Substitutions in an antibody Fv against a Pelotomaculum Kef-type transport component

The target was the predicted NAD-binding component of a Kef-type K+ transport system from Pelotomaculum.

Target sequence: MALVSLKPASVAFVQTLIEERDINLNLEELSLSEKSPIVGKELRESRIREKFGVLVLAIKRGEESIINPEPVEKLMAGDLLIVCGTAENLTSLEKVAAGE

Starting Fv, numbered sequentially along each chain: VH: DVQLQESGPSLVKPSQTLSLTCSVTGDSITDGLWSWIRKFPGNRLEYMGYVLSEESPDYNPSLKSRISITRDTSKNQYYLDLNSVTTEDTATYYCANEEFDYWGQGTLVTVSA VL: DIVLTQSPATLSVTPGNSVSLSCRASQSVYFIFHWYQQKSHESPRLLIKAASTRMSGIPSRFSGSGSGTDFTLSINSVETEDFGMYFCQQDYTFPQTFGGGTKLEIK

Computed backbone of the complex, before any changes:
Amino acid sequence: MALVSLKPASVAFVQTLIEERDINLNLEELSLSEKSPIVGKELRESRIREKFGVLVLAIKRGEESIINPEPVEKLMAGDLLIVCGTAENLTSLEKVAAGE
Amino acid sequence: DVQLQESGPSLVKPSQTLSLTCSVTGDSITDGLWSWIRKFPGNRLEYMGYVLSEESPDYNPSLKSRISITRDTSKNQYYLDLNSVTTEDTATYYCANEEFDYWGQGTLVTVSA
Amino acid sequence: DIVLTQSPATLSVTPGNSVSLSCRASQSVYFIFHWYQQKSHESPRLLIKAASTRMSGIPSRFSGSGSGTDFTLSINSVETEDFGMYFCQQDYTFPQTFGGGTKLEIK
Repeated sequence: MALVSLKPASVAFVQTLIEERDINLNLEELSLSEKSPIVGKELRESRIREKFGVLVLAIKRGEESIINPEPVEKLMAGDLLIVCGTAENLTSLEKVAAGE
Repeated sequence: DVQLQESGPSLVKPSQTLSLTCSVTGDSITDGLWSWIRKFPGNRLEYMGYVLSEESPDYNPSLKSRISITRDTSKNQYYLDLNSVTTEDTATYYCANEEFDYWGQGTLVTVSA
Repeated sequence: DIVLTQSPATLSVTPGNSVSLSCRASQSVYFIFHWYQQKSHESPRLLIKAASTRMSGIPSRFSGSGSGTDFTLSINSVETEDFGMYFCQQDYTFPQTFGGGTKLEIK
């Protein structure tokens, strides 16, 4: 069964897209301050992806990790968002997350 | 191919409630943020608020005690109620989708005795 | 609330000439910023999203630039259908706010 194998052509294609688009992606943890306007909102309602171009991969909440969180997942103060995006985009989101 | 259309009265008396309906075709309102925006005489635009679900509306603080935005997914409609209106609430009212790329045609509401 | 200041309030131009419209935010909105056109008796039309991304169907003579607090909408070789109001909008933080508009009119 070859369903999950990464083929060399597929890897080369992804690398070509990254190089051609000059994409610099960072993976960061962003802490949600209780002052943040997105605390208490559902992930969809926060519009993080639409407004900031940032993908939320996981939420670390205490000892639990919520992988690939559902759109209806409520964001809570003290959550650590595991996010992926360009440095510029992540800087924008960090200010909102801090309540700044 | 999404279309939004405002409907409701064009004249409302001071102290009454302004009630408007936005009818949406070409998309379901169940999935998304649905907004109300108004344009005053003199070309000032004000974002009024949105509804995502019955538990997830949010409102411009300037209107917070007077505004309610609700929806009816069975009719694919959402609504604006603005209480205790004054002549300063005279404006063209628009409904718009989450990304602001689809707007209704707008409806002028005049508040006058 | 973030205040957006558009200038000039009115811009008179002869068709065929190029113009630039300015919008300044009272604090950084990064690139979470949009431009709209509104002609008489029509609803606003989204032209440019995210400071520089032209919407589908918008002529290439329209372009947006800037980030942070200073933004510009440029129209190269203005056409007669371009006359009307132009609004900027920040979408960075709730409530979203709009500039006071620039009226583009025939000289």

Every structure and outcome described here was predicted by a model, and none was measured in an experiment.

Candidate 1. The binder with heavy D31F and light Y30R was predicted to fall far short of the starting design, which remained the current lead. Heavy D31, in CDR-H1, had only grazed target R44, while light Y30, in CDR-L1, had rested against target S92 and K95. The candidate could not be placed reliably on the target, so its new contacts were unknown. Exchanging a ring for a positive charge near target K95 may have been unfavorable, but either substitution could have caused the loss.

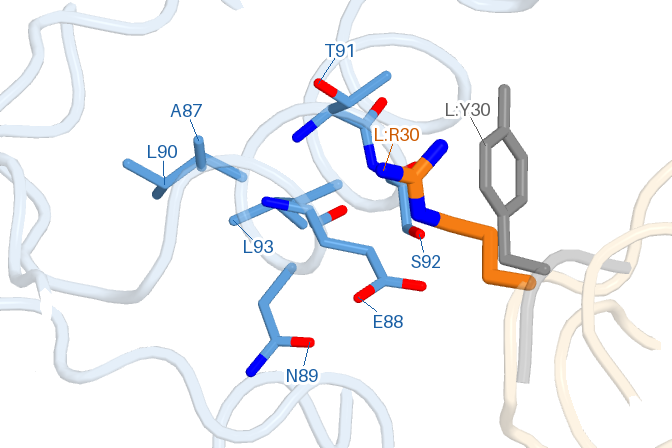
Light Y30R overlaid on the earlier pose near target E88, T91 and S92, with the old side chain gray, the new one orange and target residues blue. Here and below, any dashes link polar atoms that lie close in one sampled model; the discussion ignores those that don't recur across predictions.

Candidate 2. For light D91Q, the computed verdict was a large loss against the current lead. This CDR-L3 aspartate had formed a salt bridge with target R47 and a backbone hydrogen bond with target K51. With glutamine, no dependable binding arrangement emerged. Glutamine can still form hydrogen bonds, but it is longer and uncharged, so the result suggested that a short acid paired with target R47 was an important anchor.

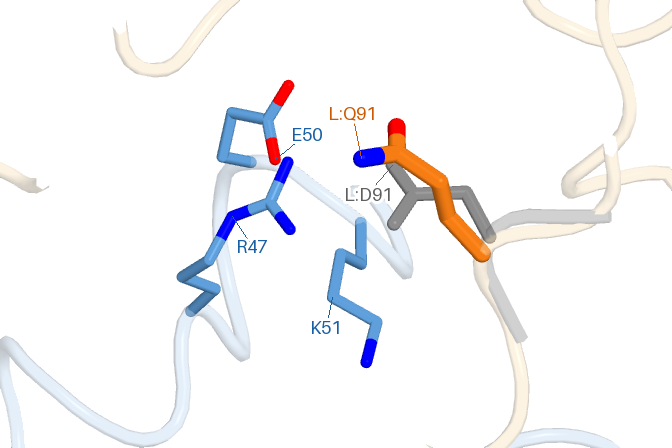
Light D91Q overlaid on the earlier pose, with target R47, E50 and K51.

Candidate 3. Versus the current lead, heavy E98D with light Y30Q was predicted to bind about equally well, and the pair was not kept. In CDR-H3, heavy D98 preserved the backbone hydrogen bond to target R47 but lost the glutamate's packing against it, and lay near the like charge of target E50. Light Q30 still leaned on target S92 and K95 and added a hydrogen bond to that serine. Elsewhere, heavy L33 gained contact with target E45. Small gains and losses may have cancelled, and a ring at light position 30 appeared dispensable in this combination.

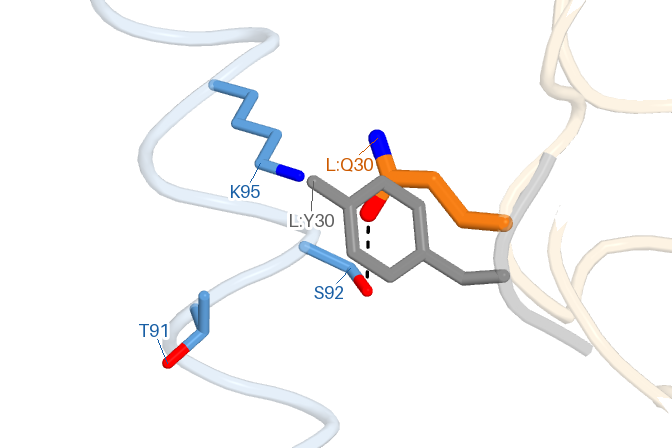
Light Y30Q beside target T91, S92 and K95.

Candidate 4. Against the current lead, heavy Y50F was predicted to leave the Fv a far poorer binder. The CDR-H2 tyrosine had both packed against target E45 and hydrogen-bonded to it, whereas the phenylalanine form had no trustworthy placement. Because phenylalanine lacks only the hydroxyl, this was an unusually clean comparison. It pointed to the hydrogen bond as something the ring alone could not replace.

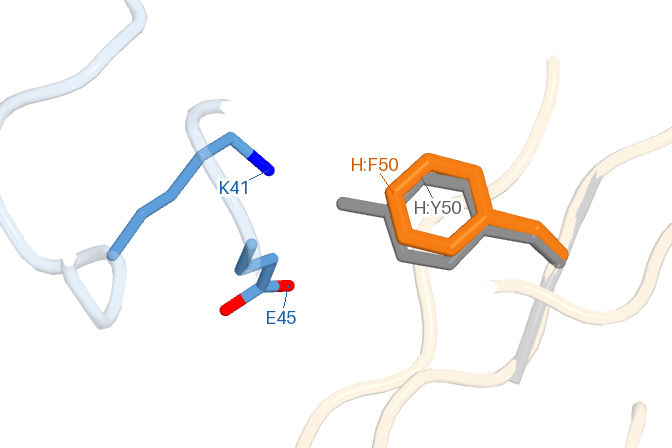
Heavy Y50F superimposed on the earlier pose, with target K41 and E45.

Candidate 5. The form with heavy D31G, light Y30W and light D91E performed far worse than the current lead in the prediction. The original residues had provided a glancing contact with target R44, packing against target S92 and K95, and bonds to target R47 and K51, respectively. What replaced these could not be established. Glutamate kept the charge at light position 91 but added a carbon, which might have disturbed the salt bridge. The bulky tryptophan or flexible glycine could equally have been responsible.

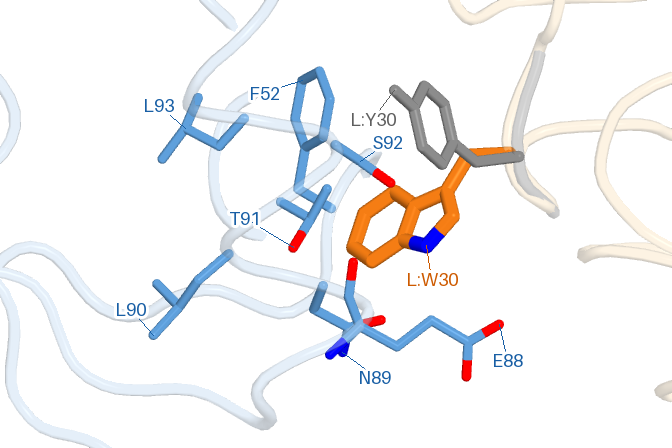
Light Y30W overlaid on the earlier pose, with target residues including F52, E88, N89 and S92.

Candidate 6. The binder with heavy L52Y, light Y30H and light D91A was expected to underperform the current lead by a wide margin. Heavy L52, in CDR-H2, had lain against target E45, and light Y30 against target S92 and K95. The new complex was too uncertain to interpret, but alanine could not have reproduced the salt bridge from light D91 to target R47. That explanation agreed with candidate 2, although the other two substitutions may have added costs of their own.

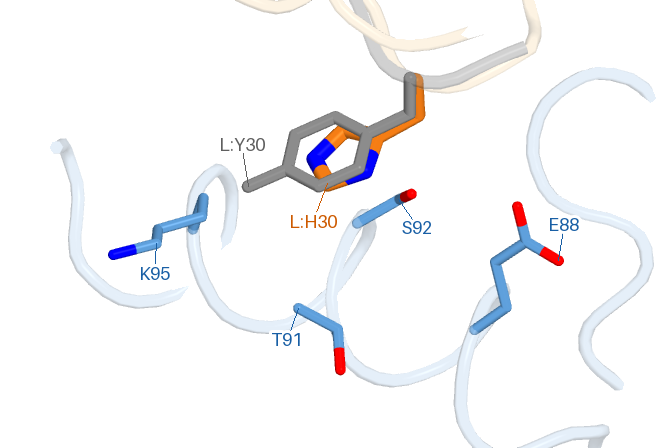
Light Y30H placed on the earlier pose, with target E88, T91, S92 and K95.

Candidate 7. Heavy D58R and light I32F drew a predicted verdict of a loss against the current lead. Heavy D58, in CDR-H2, had made a salt bridge with target K41, and light I32, in CDR-L1, had packed against target K51. The candidate had no well-defined position on the target. The charge reversal would have set an arginine opposite a lysine, and the phenylalanine may have crowded its surroundings, but the two effects could not be separated.

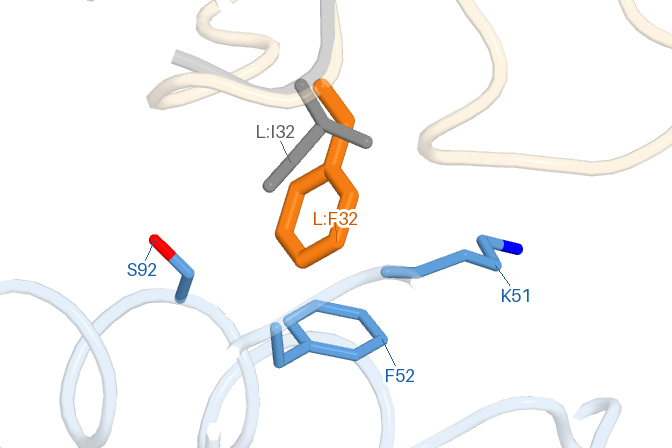
Light I32F overlaid on the earlier pose, with target K51, F52 and S92.

Candidate 8. Compared with the current lead, heavy E98M with heavy F100A was modelled to bind worse. Both original CDR-H3 residues had met target R47, heavy E98 through packing and a backbone hydrogen bond, and heavy F100 only marginally. No reliable new contacts could be read. Methionine removed a negative charge near that arginine, while alanine removed a large ring that may have supported the loop. A residue with little target contact can still matter by holding its neighbors in place.

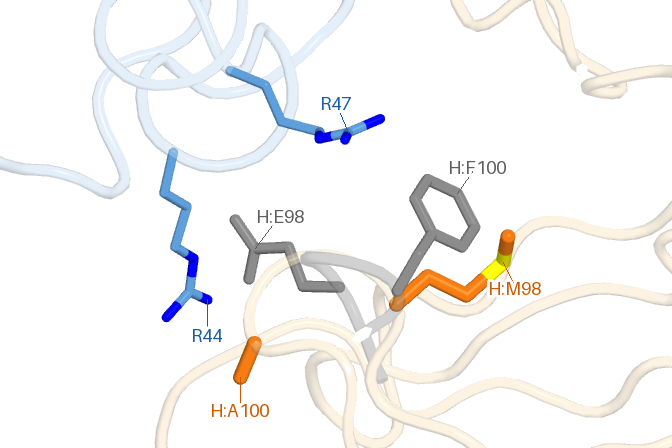
Heavy E98M and heavy F100A with target R44 and R47.

Candidate 9. Heavy D31H and light D91L were predicted to make a poorer binder than the current lead. Heavy D31 had brushed target R44, light D91 had bonded to target R47 and K51, and the altered Fv could not be positioned with confidence. Leucine resembles aspartate in shape but cannot pair with a charge. Every candidate that replaced light D91 had now lost ground, which supported a role for its salt bridge, although only candidate 2 isolated the position.

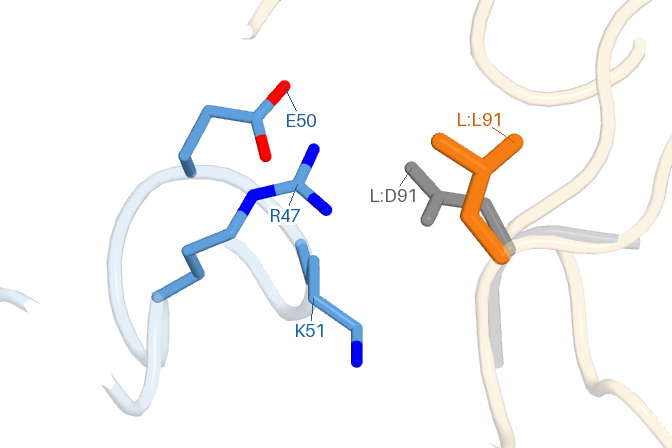
Light D91L superimposed on the earlier pose, with target R47, E50 and K51.

Candidate 10. Against the target, the heavy S56F form was computed to perform far worse than the current lead. This CDR-H2 serine had made only faint contact with target E42 and E45, yet replacing it left no convincing complex. A large hydrophobic ring probably fitted badly beside two carboxylates, which favor water or polar partners. Sparse contact did not necessarily mean spare room.

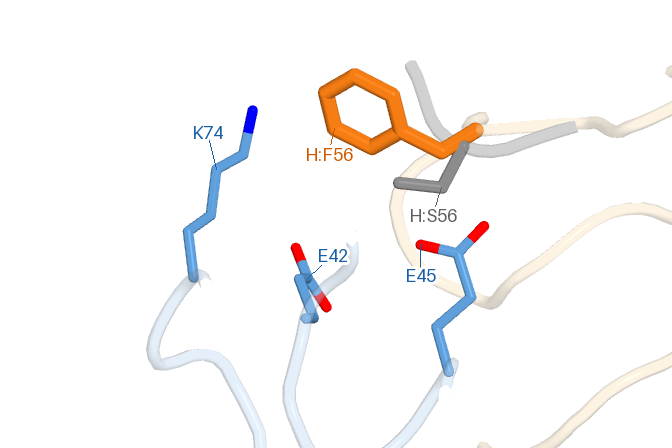
Heavy S56F overlaid on the earlier pose, with target E42, E45 and K74.

Candidate 11. The binder with heavy T30A, heavy P57S and light Y30F was predicted to outbind the current lead by a large margin, and all three substitutions were carried forward. Neither heavy position had made steady contact before. Now heavy A30 in CDR-H1 just reached target R44, and heavy S57 in CDR-H2 just reached target E45. Light F30 kept the tyrosine's packing against target S92 and K95. The larger change came in CDR-H3, where heavy E98 and E99 each gained a salt bridge with target R47, and heavy E98 gave up its backbone hydrogen bond. The loops may have settled differently, perhaps on losing a rigid proline, but no single substitution could be credited.

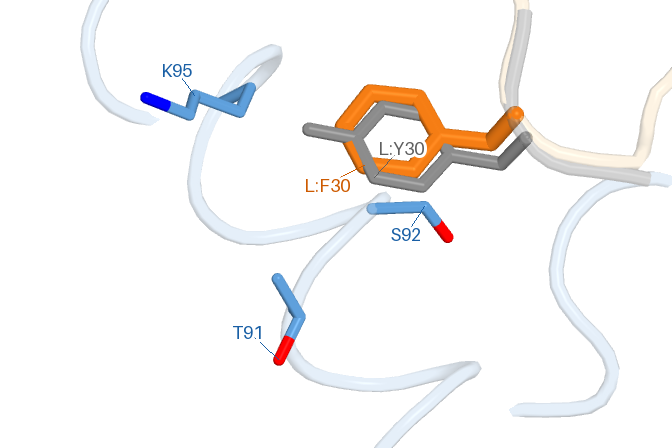
Light Y30F beside target T91, S92 and K95.

Candidate 12. For heavy D31F alone, the modelled verdict was a loss relative to the current lead. The aspartate had skimmed target R44, whereas the phenylalanine found no lasting partner. Heavy E98 regained its backbone hydrogen bond to target R47, evidently without making up the difference. In this background, the substitution may have surrendered a weak charge attraction while adding no packing in return.

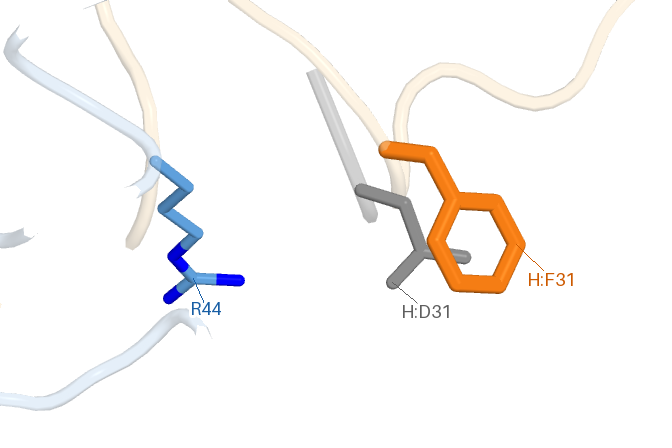
Heavy D31F with target R44.

Candidate 13. Versus the current lead, heavy Y50N with light Q96V was predicted to bind far worse. In the lead, heavy Y50 had hydrogen-bonded to target K41 and E45 and packed against the latter, while light Q96 in CDR-L3 had scarcely met target R47. The candidate's own contacts remained unresolved. Asparagine is polar but was probably too short to stand in for tyrosine. That reading fitted candidate 4, though the valine may also have contributed.

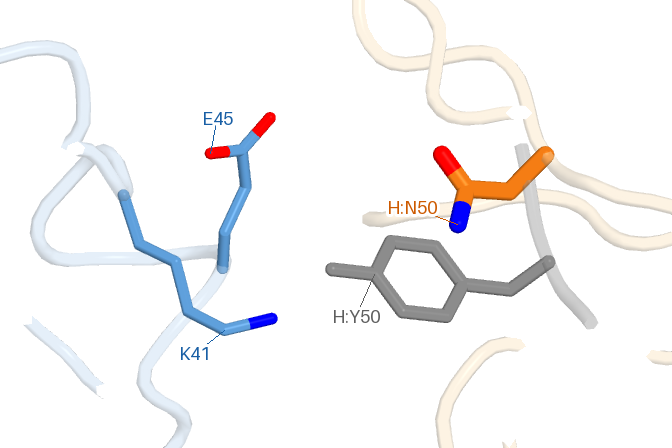
Heavy Y50N with target K41 and E45.

Candidate 14. Heavy G32E was predicted to make the Fv a better binder than the current lead, and it was retained. Neither glycine nor glutamate at this CDR-H1 position made steady contact with the target, so direct contacts did not explain the gain. However, neighboring heavy D31 acquired a salt bridge with target R44, and light F31 in CDR-L1 came to rest on target E88. Replacing a flexible glycine may have favored a loop shape that presented its neighbors better.

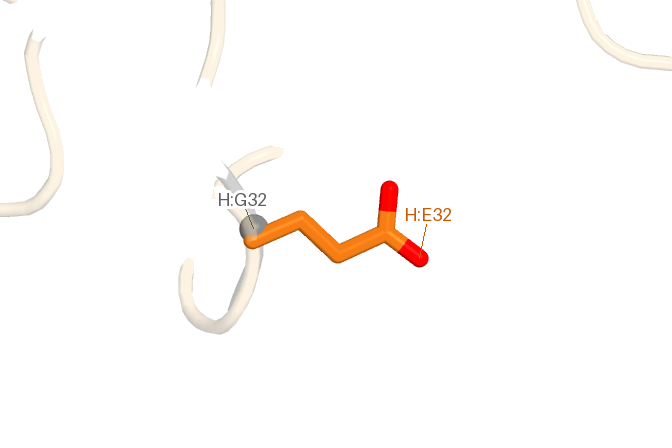
Heavy G32E, with no target residue near enough to be drawn.

Candidate 15. The form with heavy D31F and heavy L52A performed better than the current lead in the prediction, and took its place. Heavy position 31 lost its salt bridge and kept only a slight touch on target R44. Heavy L52 had packed against target R44 and E45, whereas the alanine made a backbone hydrogen bond to target R44. Heavy A30 gained a backbone hydrogen bond to the same arginine, and heavy L33 gained packing against target R44 and E45, while light F31 left target E88. A smaller residue at heavy position 52 may have let the loops approach more closely. Heavy D31F alone had hurt in candidate 12, but that background lacked heavy G32E, so the comparison did not isolate the alanine's effect.

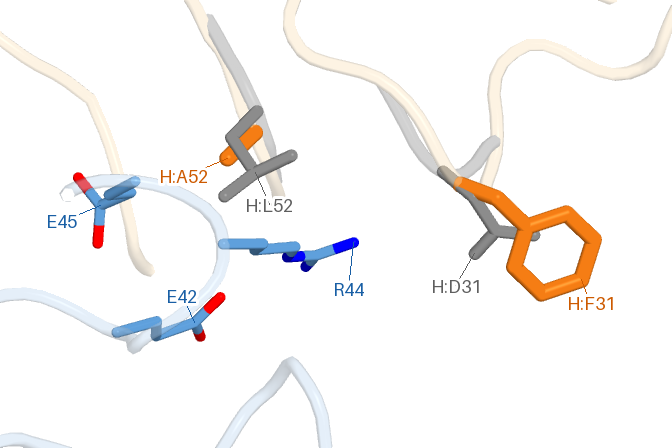
Heavy L52A and heavy D31F with target E42, R44 and E45.

Candidate 16. The binder with heavy D58M, heavy E99D and light I32V was computed to underperform the current lead badly. Heavy M58 lost the salt bridge to target K41 and found no steady replacement. The shorter heavy D99 lost its bridge to target R47 yet stayed against the like-charged target E50. Light V32 preserved the packing against target K51 and F52. Elsewhere, heavy A30 lost its hydrogen bond to target R44, heavy L33 its packing there, and heavy S56 its hydrogen bond to target E42. A backbone hydrogen bond from heavy E98 to target R47 and contact between light F31 and target S92 did not compensate. The two broken salt bridges were the likeliest cause, though neither was tested alone.

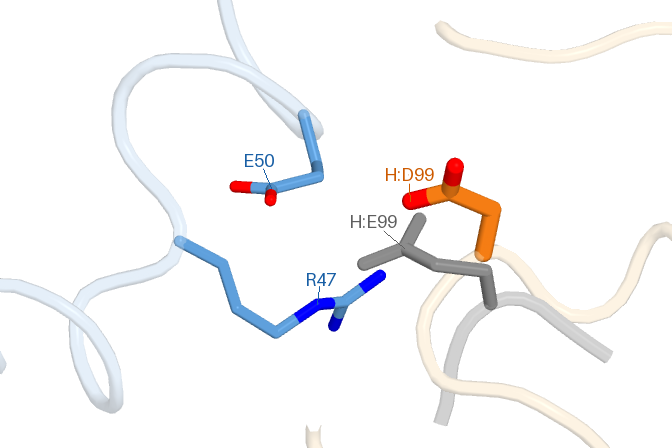
Heavy E99D with target R47 and E50.

Candidate 17. Heavy Y50H and light F31Q received a predicted verdict of a large loss against the current lead. Histidine kept neither the tyrosine's hydrogen bond to target E45 nor its packing. Light F31 had lain against target F52 and N89, but glutamine merely grazed target E88. Heavy E98 exchanged its salt bridge with target R47 for a backbone hydrogen bond and came near the negative target E50. The packing of heavy L33 against target R44 and the bond from heavy S56 to target E42 also disappeared. Both substitutions removed direct contacts, so both plausibly contributed.

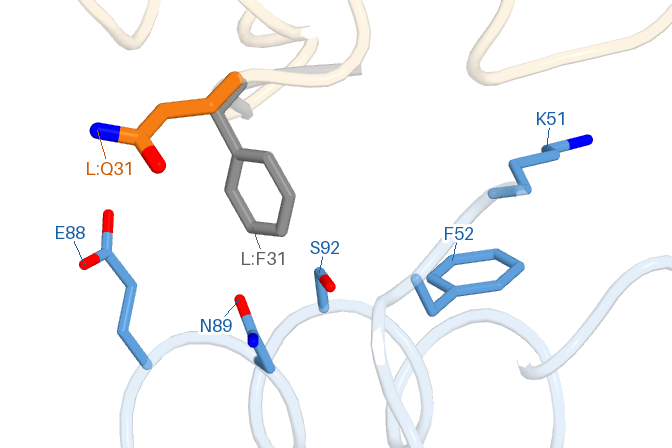
Light F31Q with target K51, F52, E88, N89 and S92.

The best design overall was candidate 15, which was predicted to bind far better than the start and had a confidently modelled interface. It carried heavy T30A, D31F, G32E, L52A and P57S, together with light Y30F.

Final Fv: VH: DVQLQESGPSLVKPSQTLSLTCSVTGDSIAFELWSWIRKFPGNRLEYMGYVASEESSDYNPSLKSRISITRDTSKNQYYLDLNSVTTEDTATYYCANEEFDYWGQGTLVTVSA VL: DIVLTQSPATLSVTPGNSVSLSCRASQSVFFIFHWYQQKSHESPRLLIKAASTRMSGIPSRFSGSGSGTDFTLSINSVETEDFGMYFCQQDYTFPQTFGGGTKLEIK

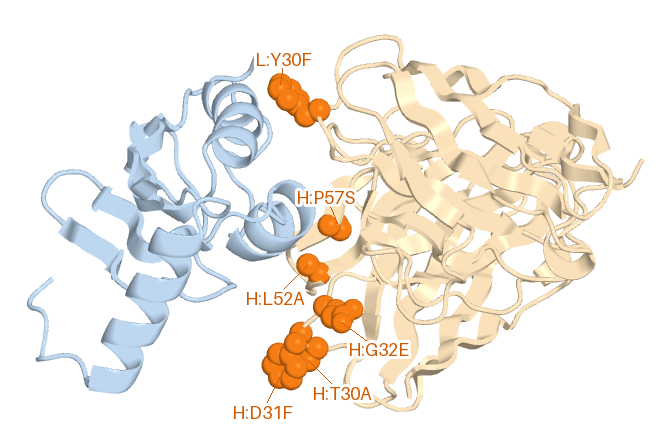
The whole final complex, with the target pale blue, the binder pale orange and side chains that differ from the start as orange spheres.

The predictions favored a binder that met the target's basic residues with well-placed acids. Light D91, heavy E98 and heavy E99 converged on target R47, and heavy D58 paired with target K41. Target E45 appeared to need both the reach and the hydroxyl of heavy Y50, along with a small polar residue such as heavy S56, which hydrogen-bonded to target E42 and E45. Around target R44, the preferred combination had alanines at heavy positions 30 and 52 making backbone hydrogen bonds, with heavy L33 packing alongside.

On the light chain, the favored design laid aromatic and hydrophobic side chains against the target's helices. Light F30 met target S92 and K95, while light F31, I32 and Y92 gathered around target F52. The predictions argued most clearly against neutralizing light D91, replacing heavy Y50 or putting a bulky ring at heavy position 56. With less certainty, because the substitutions came in groups, they also argued against removing the acid at heavy position 58, shortening heavy E99 or giving up the ring of light F31.